A tryptophan on a loop of the target, an N-acetyltransferase from Chloroflexota, offers its broad indole ring to both helices of a 65-residue minibinder. Around it lies a largely hydrophobic site built from strands, loops and helices. All structures here are models, and each verdict on whether a mutation helps, harms or leaves binding alone comes from computation, not measurement.

Target sequence: MPPRDMIVPLLTLPDWTAAAARAGTGGVRVRRAHPWDLSPARAFAERYFTRGWADELSCAWARTPISAFLAVDGPEIVGFAAYDCAHPGVFGPTGVRPDRRGRGIGAALLLRCLHDMRARGYLYGIIGAVGPAAFYEKVCGALLLPEHWPSYVTDGG

Starting binder: MMSREEKLRRILRDYLIILRDLVEKFGGGDFEEAVEALIKYASKKFGVPEEEVERLIRELEQEMR

The tryptophan is Trp149. From the binder's first helix, Tyr15, Ile18 and Leu19 cover target Ile7 and nearby side chains, while Asp21, Leu22 and Phe26 gather around target Tyr124. The second helix runs past target Leu143, Pro146 and Trp149. Each variant is built on the incumbent, the best design so far, and compared with it. Mutations always refer to the binder.

With Ile18Leu + Leu22Phe + Glu33Ile, predicted affinity falls sharply. No reliable pose emerges, so only the old contacts are known. Ile18 lies against target Ile7, Pro9 and Tyr124, Leu22 sits in a hydrophobic cluster including Tyr124, Ile126, Leu145 and Trp149, and Glu33 hydrogen-bonds to His148. Altered shape or the lost polar group could be responsible.

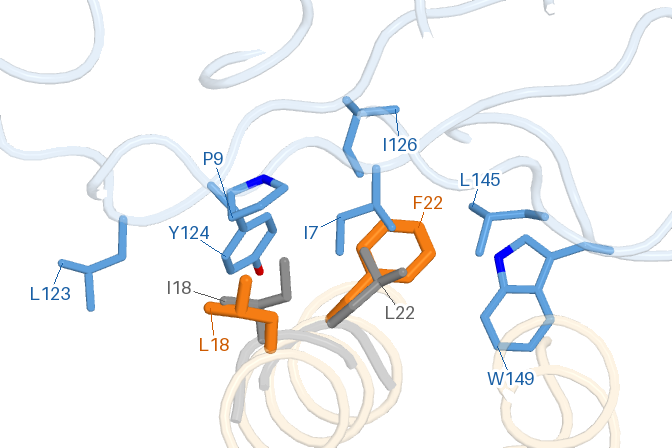
Leu22Phe and Ile18Leu near target Ile7, Tyr124 and Trp149, with old side chains gray, new ones orange and target residues blue. These views use one predicted model apiece and draw its polar contacts as dashes; some don't hold up in repeat predictions, and the text doesn't count them.

Gly29Val is predicted to diminish binding. In the binder's loop, valine packs against target Trp149 and Pro150, which glycine only grazes. However, binder Tyr15 loses its hydrogen bonds to the backbone of Ile7 and Leu143, and Leu22 leaves Ile126. A branched residue may restrict the loop and shift the first helix.

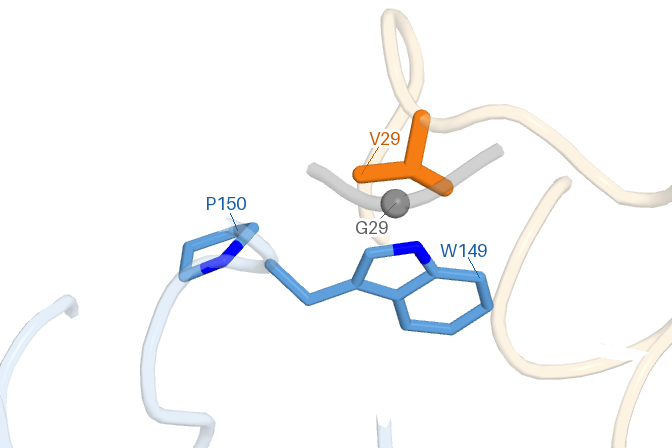
Gly29Val beside target Trp149 and Pro150.

The modelled interface deteriorates severely with Tyr15Phe + Leu22Ile + Leu38Phe. The mutations remove a hydroxyl that bonds to the target backbone, move a branch point within the hydrophobic cluster, and enlarge a residue at the edge of target Leu143. Without a trustworthy pose, their effects cannot be separated.

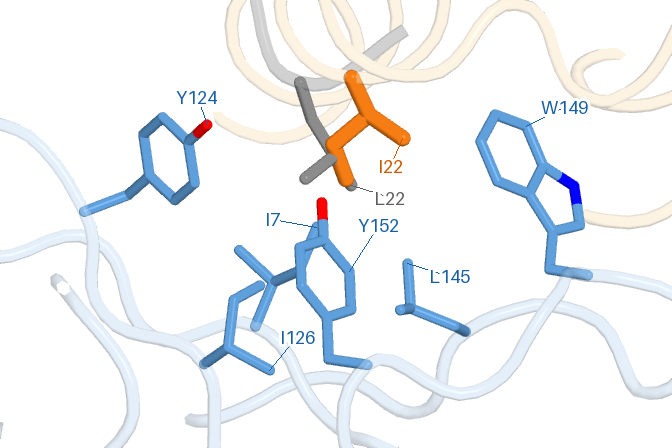
Leu22Ile among target Tyr124, Ile126, Leu145 and Trp149.

Asp21Glu gives a much lower predicted affinity. Aspartate packs against target Tyr124 and hydrogen-bonds to it, whereas glutamate hardly reaches the ring. Binder Phe26 also loses Ile126, and Tyr15 its bond to Ile7. Since the charge is unchanged, the extra methylene probably carries the carboxylate out of position.

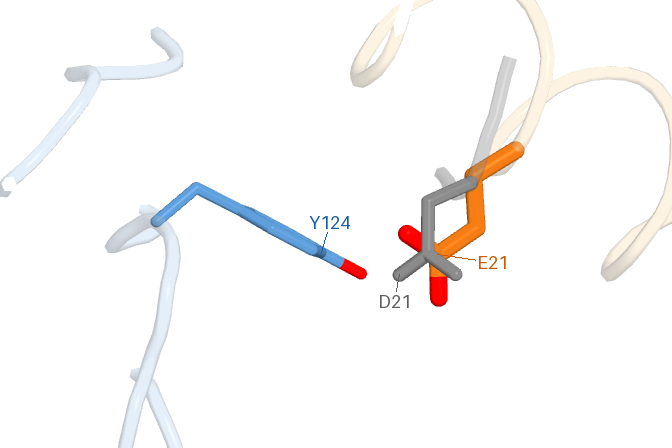
Asp21Glu next to target Tyr124.

Tyr15Leu + Tyr41Asp is predicted to diminish binding greatly, and the binder cannot be placed with confidence. In the incumbent, both tyrosines pack on target Leu143 and hydrogen-bond to the backbone of Gly141. The shorter replacements may leave this patch poorly covered.

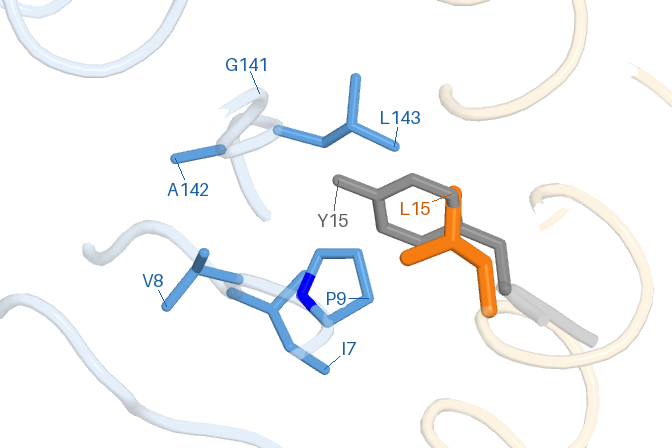
Tyr15Leu with target Ile7, Pro9, Gly141 and Leu143.

With Tyr15Phe alone, the modelled interface improves. The ring stays on target Ile7, Pro9 and Leu143 but gives up the hydroxyl's backbone bonds. Binder Phe26 gains Gly157 and Tyr41 packs on Gly141, while Ile18 leaves Ile7. Burying a hydroxyl means stripping away its water, and those bonds may not repay the cost. This variant becomes the incumbent, and it suggests that the earlier triple containing Tyr15Phe suffered from its mutations at 22 or 38.

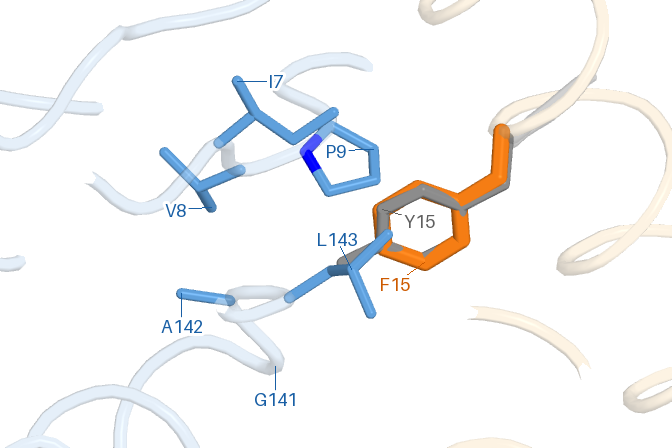
Tyr15Phe with target Ile7, Pro9, Gly141 and Leu143.

Glu33Lys leaves predicted affinity about level. In this incumbent Glu33 simply packs on target Pro146, and lysine does likewise. The contact probably uses the aliphatic stem they share, so reversing the charge matters little. The mutation is not kept.

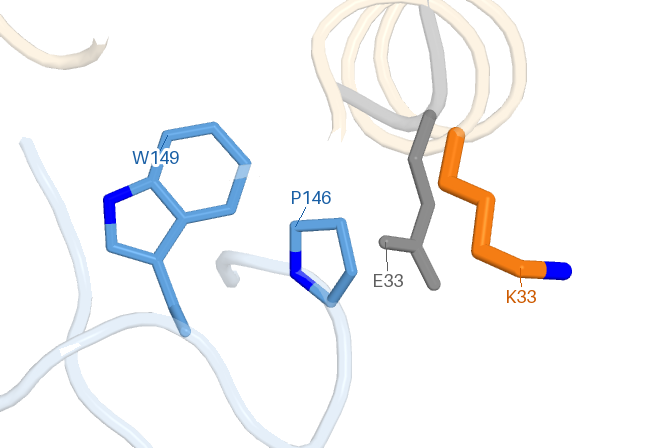
Glu33Lys near target Pro146 and Trp149.

Asp14Glu + Glu33Arg likewise makes little difference to predicted binding. Glu14 reaches target Pro9 and Leu11 and hydrogen-bonds to Thr12 and the backbone of Leu10 and Leu11. Arg33 keeps Pro146 and bonds to the backbone of Glu147, while binder Phe15 loses Ile7. The new polar contacts may merely replace bonds to water, and the incumbent stands.

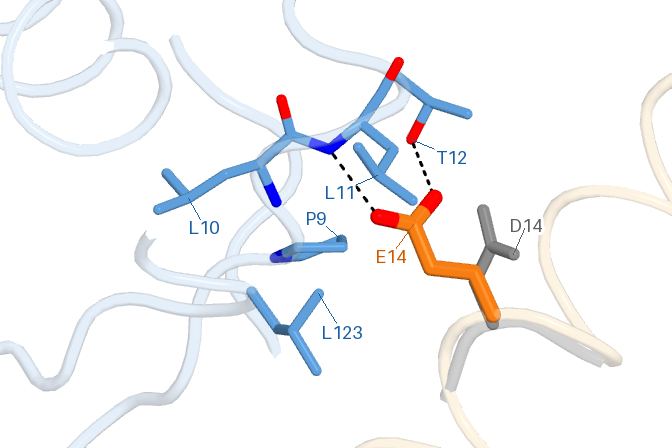
Asp14Glu beside target Pro9, Leu10, Leu11 and Thr12.

Predicted affinity falls with Asp21Val + Phe26Leu. Valine cannot hydrogen-bond to target Tyr124 and scarcely meets it. Leu26 keeps Tyr152 but lacks the ring's contacts with His87, Ile126 and Gly157. Either loss could matter, though the first echoes Asp21Glu.

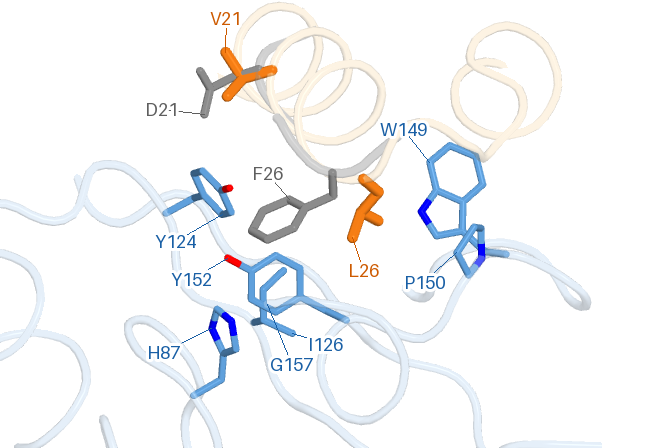
Phe26Leu and Asp21Val with target His87, Tyr124, Ile126 and Tyr152.

Leu38Thr makes the modelled interface deteriorate sharply. Both residues only brush target Leu143, so direct contacts do not explain the size of the effect. Binder Leu19 loses Leu143 and Phe26 loses Gly157, hinting that Leu38 supports the packing of the binder's own helices, a job for which small, polar threonine is poorly suited.

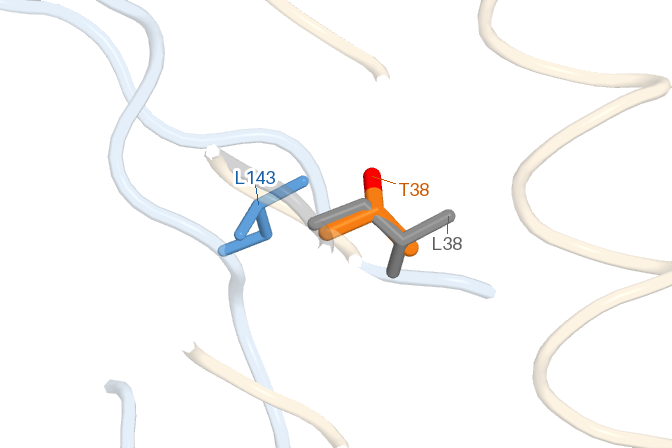
Leu38Thr near target Leu143.

Predicted affinity holds roughly steady with Ala34Val. Valine keeps target Trp149 and adds Pro146, while on the first helix Phe15 loses Ile7 and Ile18 regains it. There appears to be room for a slightly larger hydrophobic group but no net reward, so alanine stays.

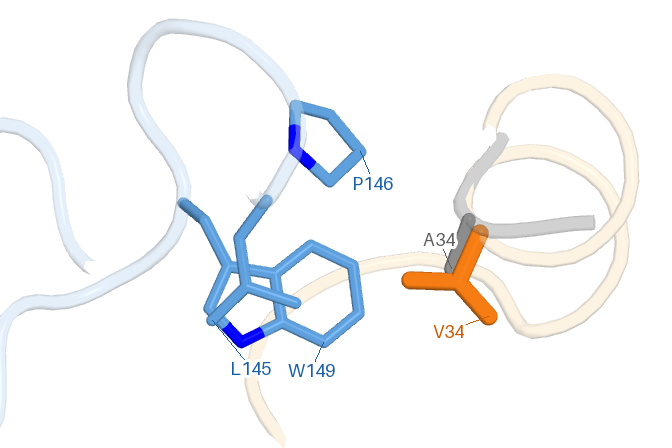
Ala34Val with target Leu145, Pro146 and Trp149.

Phe26Ile + Ala37Glu is predicted to boost binding. Ile26 keeps target Tyr152 and trades His87, Ile126 and Gly157 for Pro150 and Ser151. Where Ala37 makes only glancing contact, glutamate lays its stem on Pro146 and forms a salt bridge with Arg4. That charge pair is a plausible source of the gain, although neither mutation is tested alone. Both enter the incumbent.

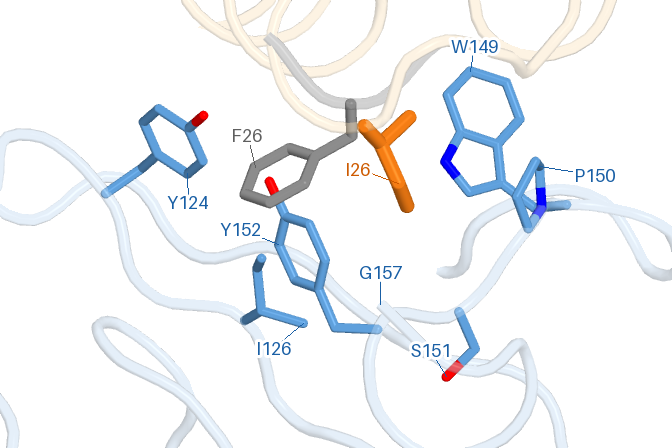
Phe26Ile with target Ile126, Pro150, Ser151 and Tyr152.

Predicted affinity is far lower for Leu19His + Glu33Leu + Tyr41Trp, which yields no dependable pose. Histidine puts a polar ring where Leu19 meets target Ile7 and Leu143. Leucine removes the charge beside Pro146, and tryptophan replaces the tyrosine that bonds to the backbone of Gly141 with something bulkier. The cause remains unresolved.

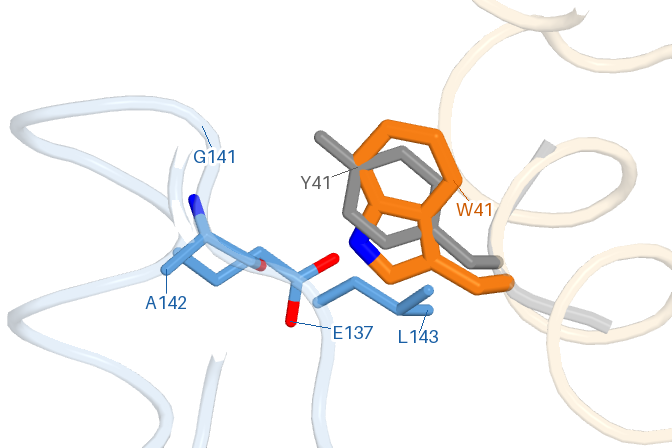
Tyr41Trp, laid onto the earlier design's pose, near target Glu137, Gly141 and Leu143.

The modelled interface deteriorates with Leu19Trp + Leu22Phe + Glu33Gln. Trp19 adds target Leu145 and Trp149, Phe22 adds Ile7 and Ile126, and Gln33 hydrogen-bonds to Trp149. Meanwhile binder Phe15 loses Ile7, Ala34 loses Pro146, and Glu37 no longer pairs with Arg4. The larger rings may win their contacts by pushing other parts of the binder out of place.

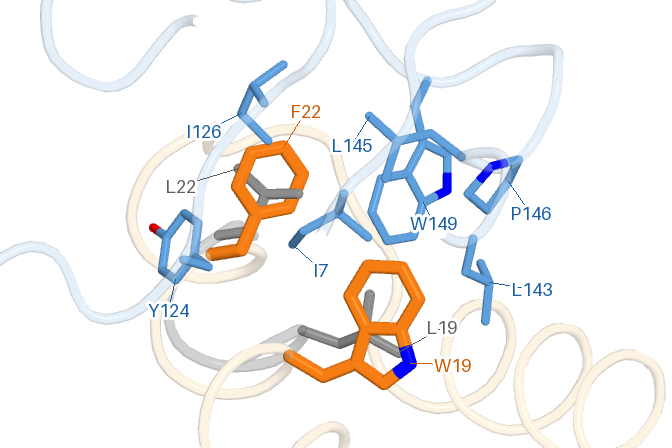
Leu22Phe and Leu19Trp among target Ile7, Tyr124, Leu143, Leu145 and Trp149.

Phe15Leu + Glu33Asp + Tyr41His is predicted to diminish binding severely, with no convincing placement of the binder. All three side chains shrink: Phe15 over target Ile7 and Pro9, Glu33 at Pro146, and Tyr41 at Gly141 and Leu143. As in the earlier variant with Leu15, losing the ring is a suspect but is not isolated.

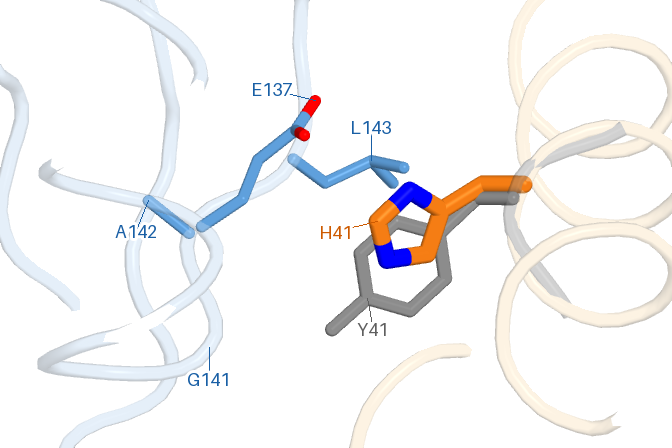
Tyr41His near target Glu137, Gly141 and Leu143.

Ile18Leu + Ile26Phe + Asp30Glu leaves the modelled interface about as good as before. Leu18 keeps target Pro9 and Tyr124 but drops Ile7, Phe26 touches Tyr152 and Gly157, and residue 30 remains at the fringe of Trp149. Restoring phenylalanine at little apparent cost fits the idea that Glu37 drove the earlier gain. None of these mutations is carried forward.

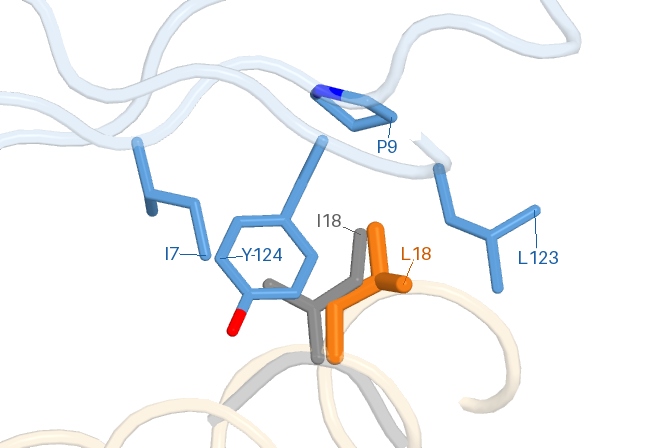
Ile18Leu with target Ile7, Pro9, Leu123 and Tyr124.

Predicted affinity rises with Ile18Ser + Gly28Tyr + Tyr41Gln. Where glycine offers almost nothing, Tyr28 packs on target Trp149, Pro150, Tyr152 and Gly156 and hydrogen-bonds to Asp5 and the backbone of Pro150. Ser18 retains Pro9 and Tyr124 but not Ile7. Gln41 stays on Leu143 and moves its backbone hydrogen bond from Gly141 to Leu144. Binder Leu22 and Val23 let go of Trp149, and Ile26 of Pro150. The new ring, which suits this aromatic, proline-containing surface, is the most visible change, but the credit belongs to the set, which becomes the incumbent.

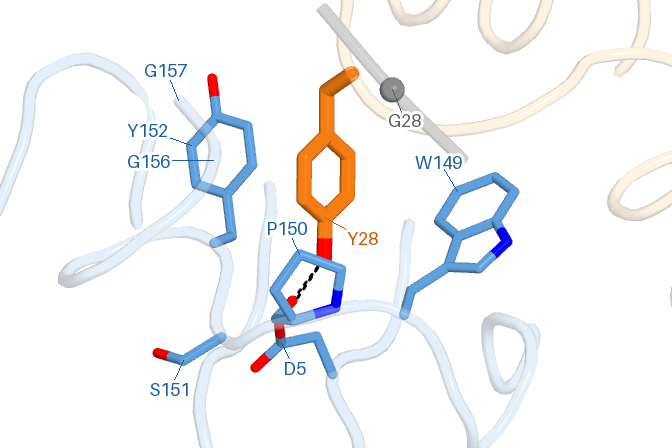
Gly28Tyr with target Asp5, Trp149, Pro150, Tyr152 and Gly156.

With Phe15Leu + Leu22Glu + Glu33Tyr, predicted affinity falls steeply and no pose is reliable. The variant removes the ring at 15 and replaces Glu33, which now hydrogen-bonds to target His148 and Trp149. It also puts a carboxylate where Leu22 packs on Tyr124, Leu145 and Tyr152, and burying a charge there is likely to be costly.

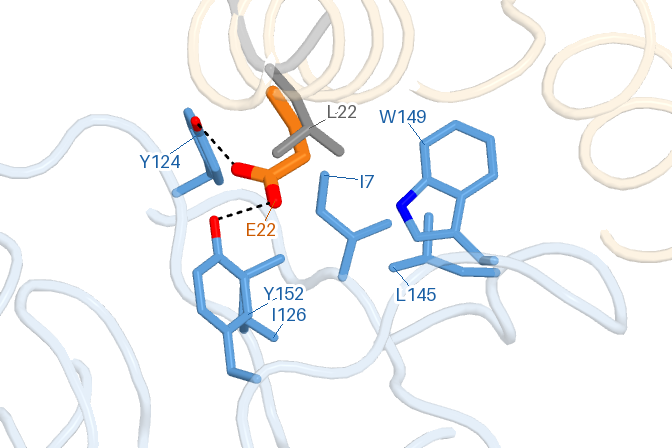
Leu22Glu among target Tyr124, Ile126, Leu145 and Tyr152.

The best design overall carries Tyr15Phe + Ile18Ser + Phe26Ile + Gly28Tyr + Ala37Glu + Tyr41Gln. Its interface is confidently modelled, and its predicted affinity is far higher than that of the starting binder.

Final binder: MMSREEKLRRILRDFLISLRDLVEKIGYGDFEEAVEELIKQASKKFGVPEEEVERLIRELEQEMR

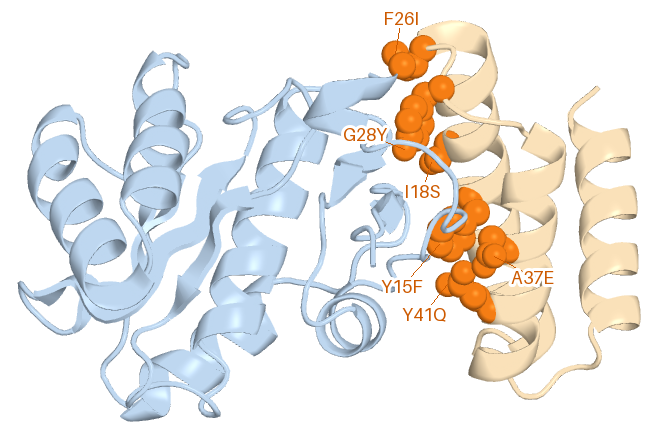
The whole final complex, with the target pale blue, the binder pale orange and side chains that differ from the start as orange spheres.

The predictions favor a hydrophobic centre with well-placed polar groups around it. Binder position 15 does best with phenylalanine over target Ile7, Pro9 and Leu143. Leucine suits positions 19 and 22, facing Ile7 and the Tyr124 and Leu145 cluster respectively, although alternatives appear only in combinations. Position 21 calls for a short aspartate to bond with Tyr124, and position 38 for leucine, possibly to support the fold.

The best model adds a tyrosine at 28 against target Trp149 and Tyr152, a glutamate at 37 paired with Arg4, and a glutamine at 41 bonded to the backbone of Leu144, each introduced alongside other mutations. At its edges, binder Asp14 bonds to Thr12 and Lys45 pairs with Glu137. Positions 18, 26 and 34 allow some variation, and 33 accepts long side chains of either charge.

The predictions argue against lengthening Asp21, putting threonine at 38 or valine at 29 and, less certainly, against leucine at 15 or added bulk or polarity at 19 and 22. Extra contacts alone are a poor guide, since several variants gain them with no rise in predicted affinity.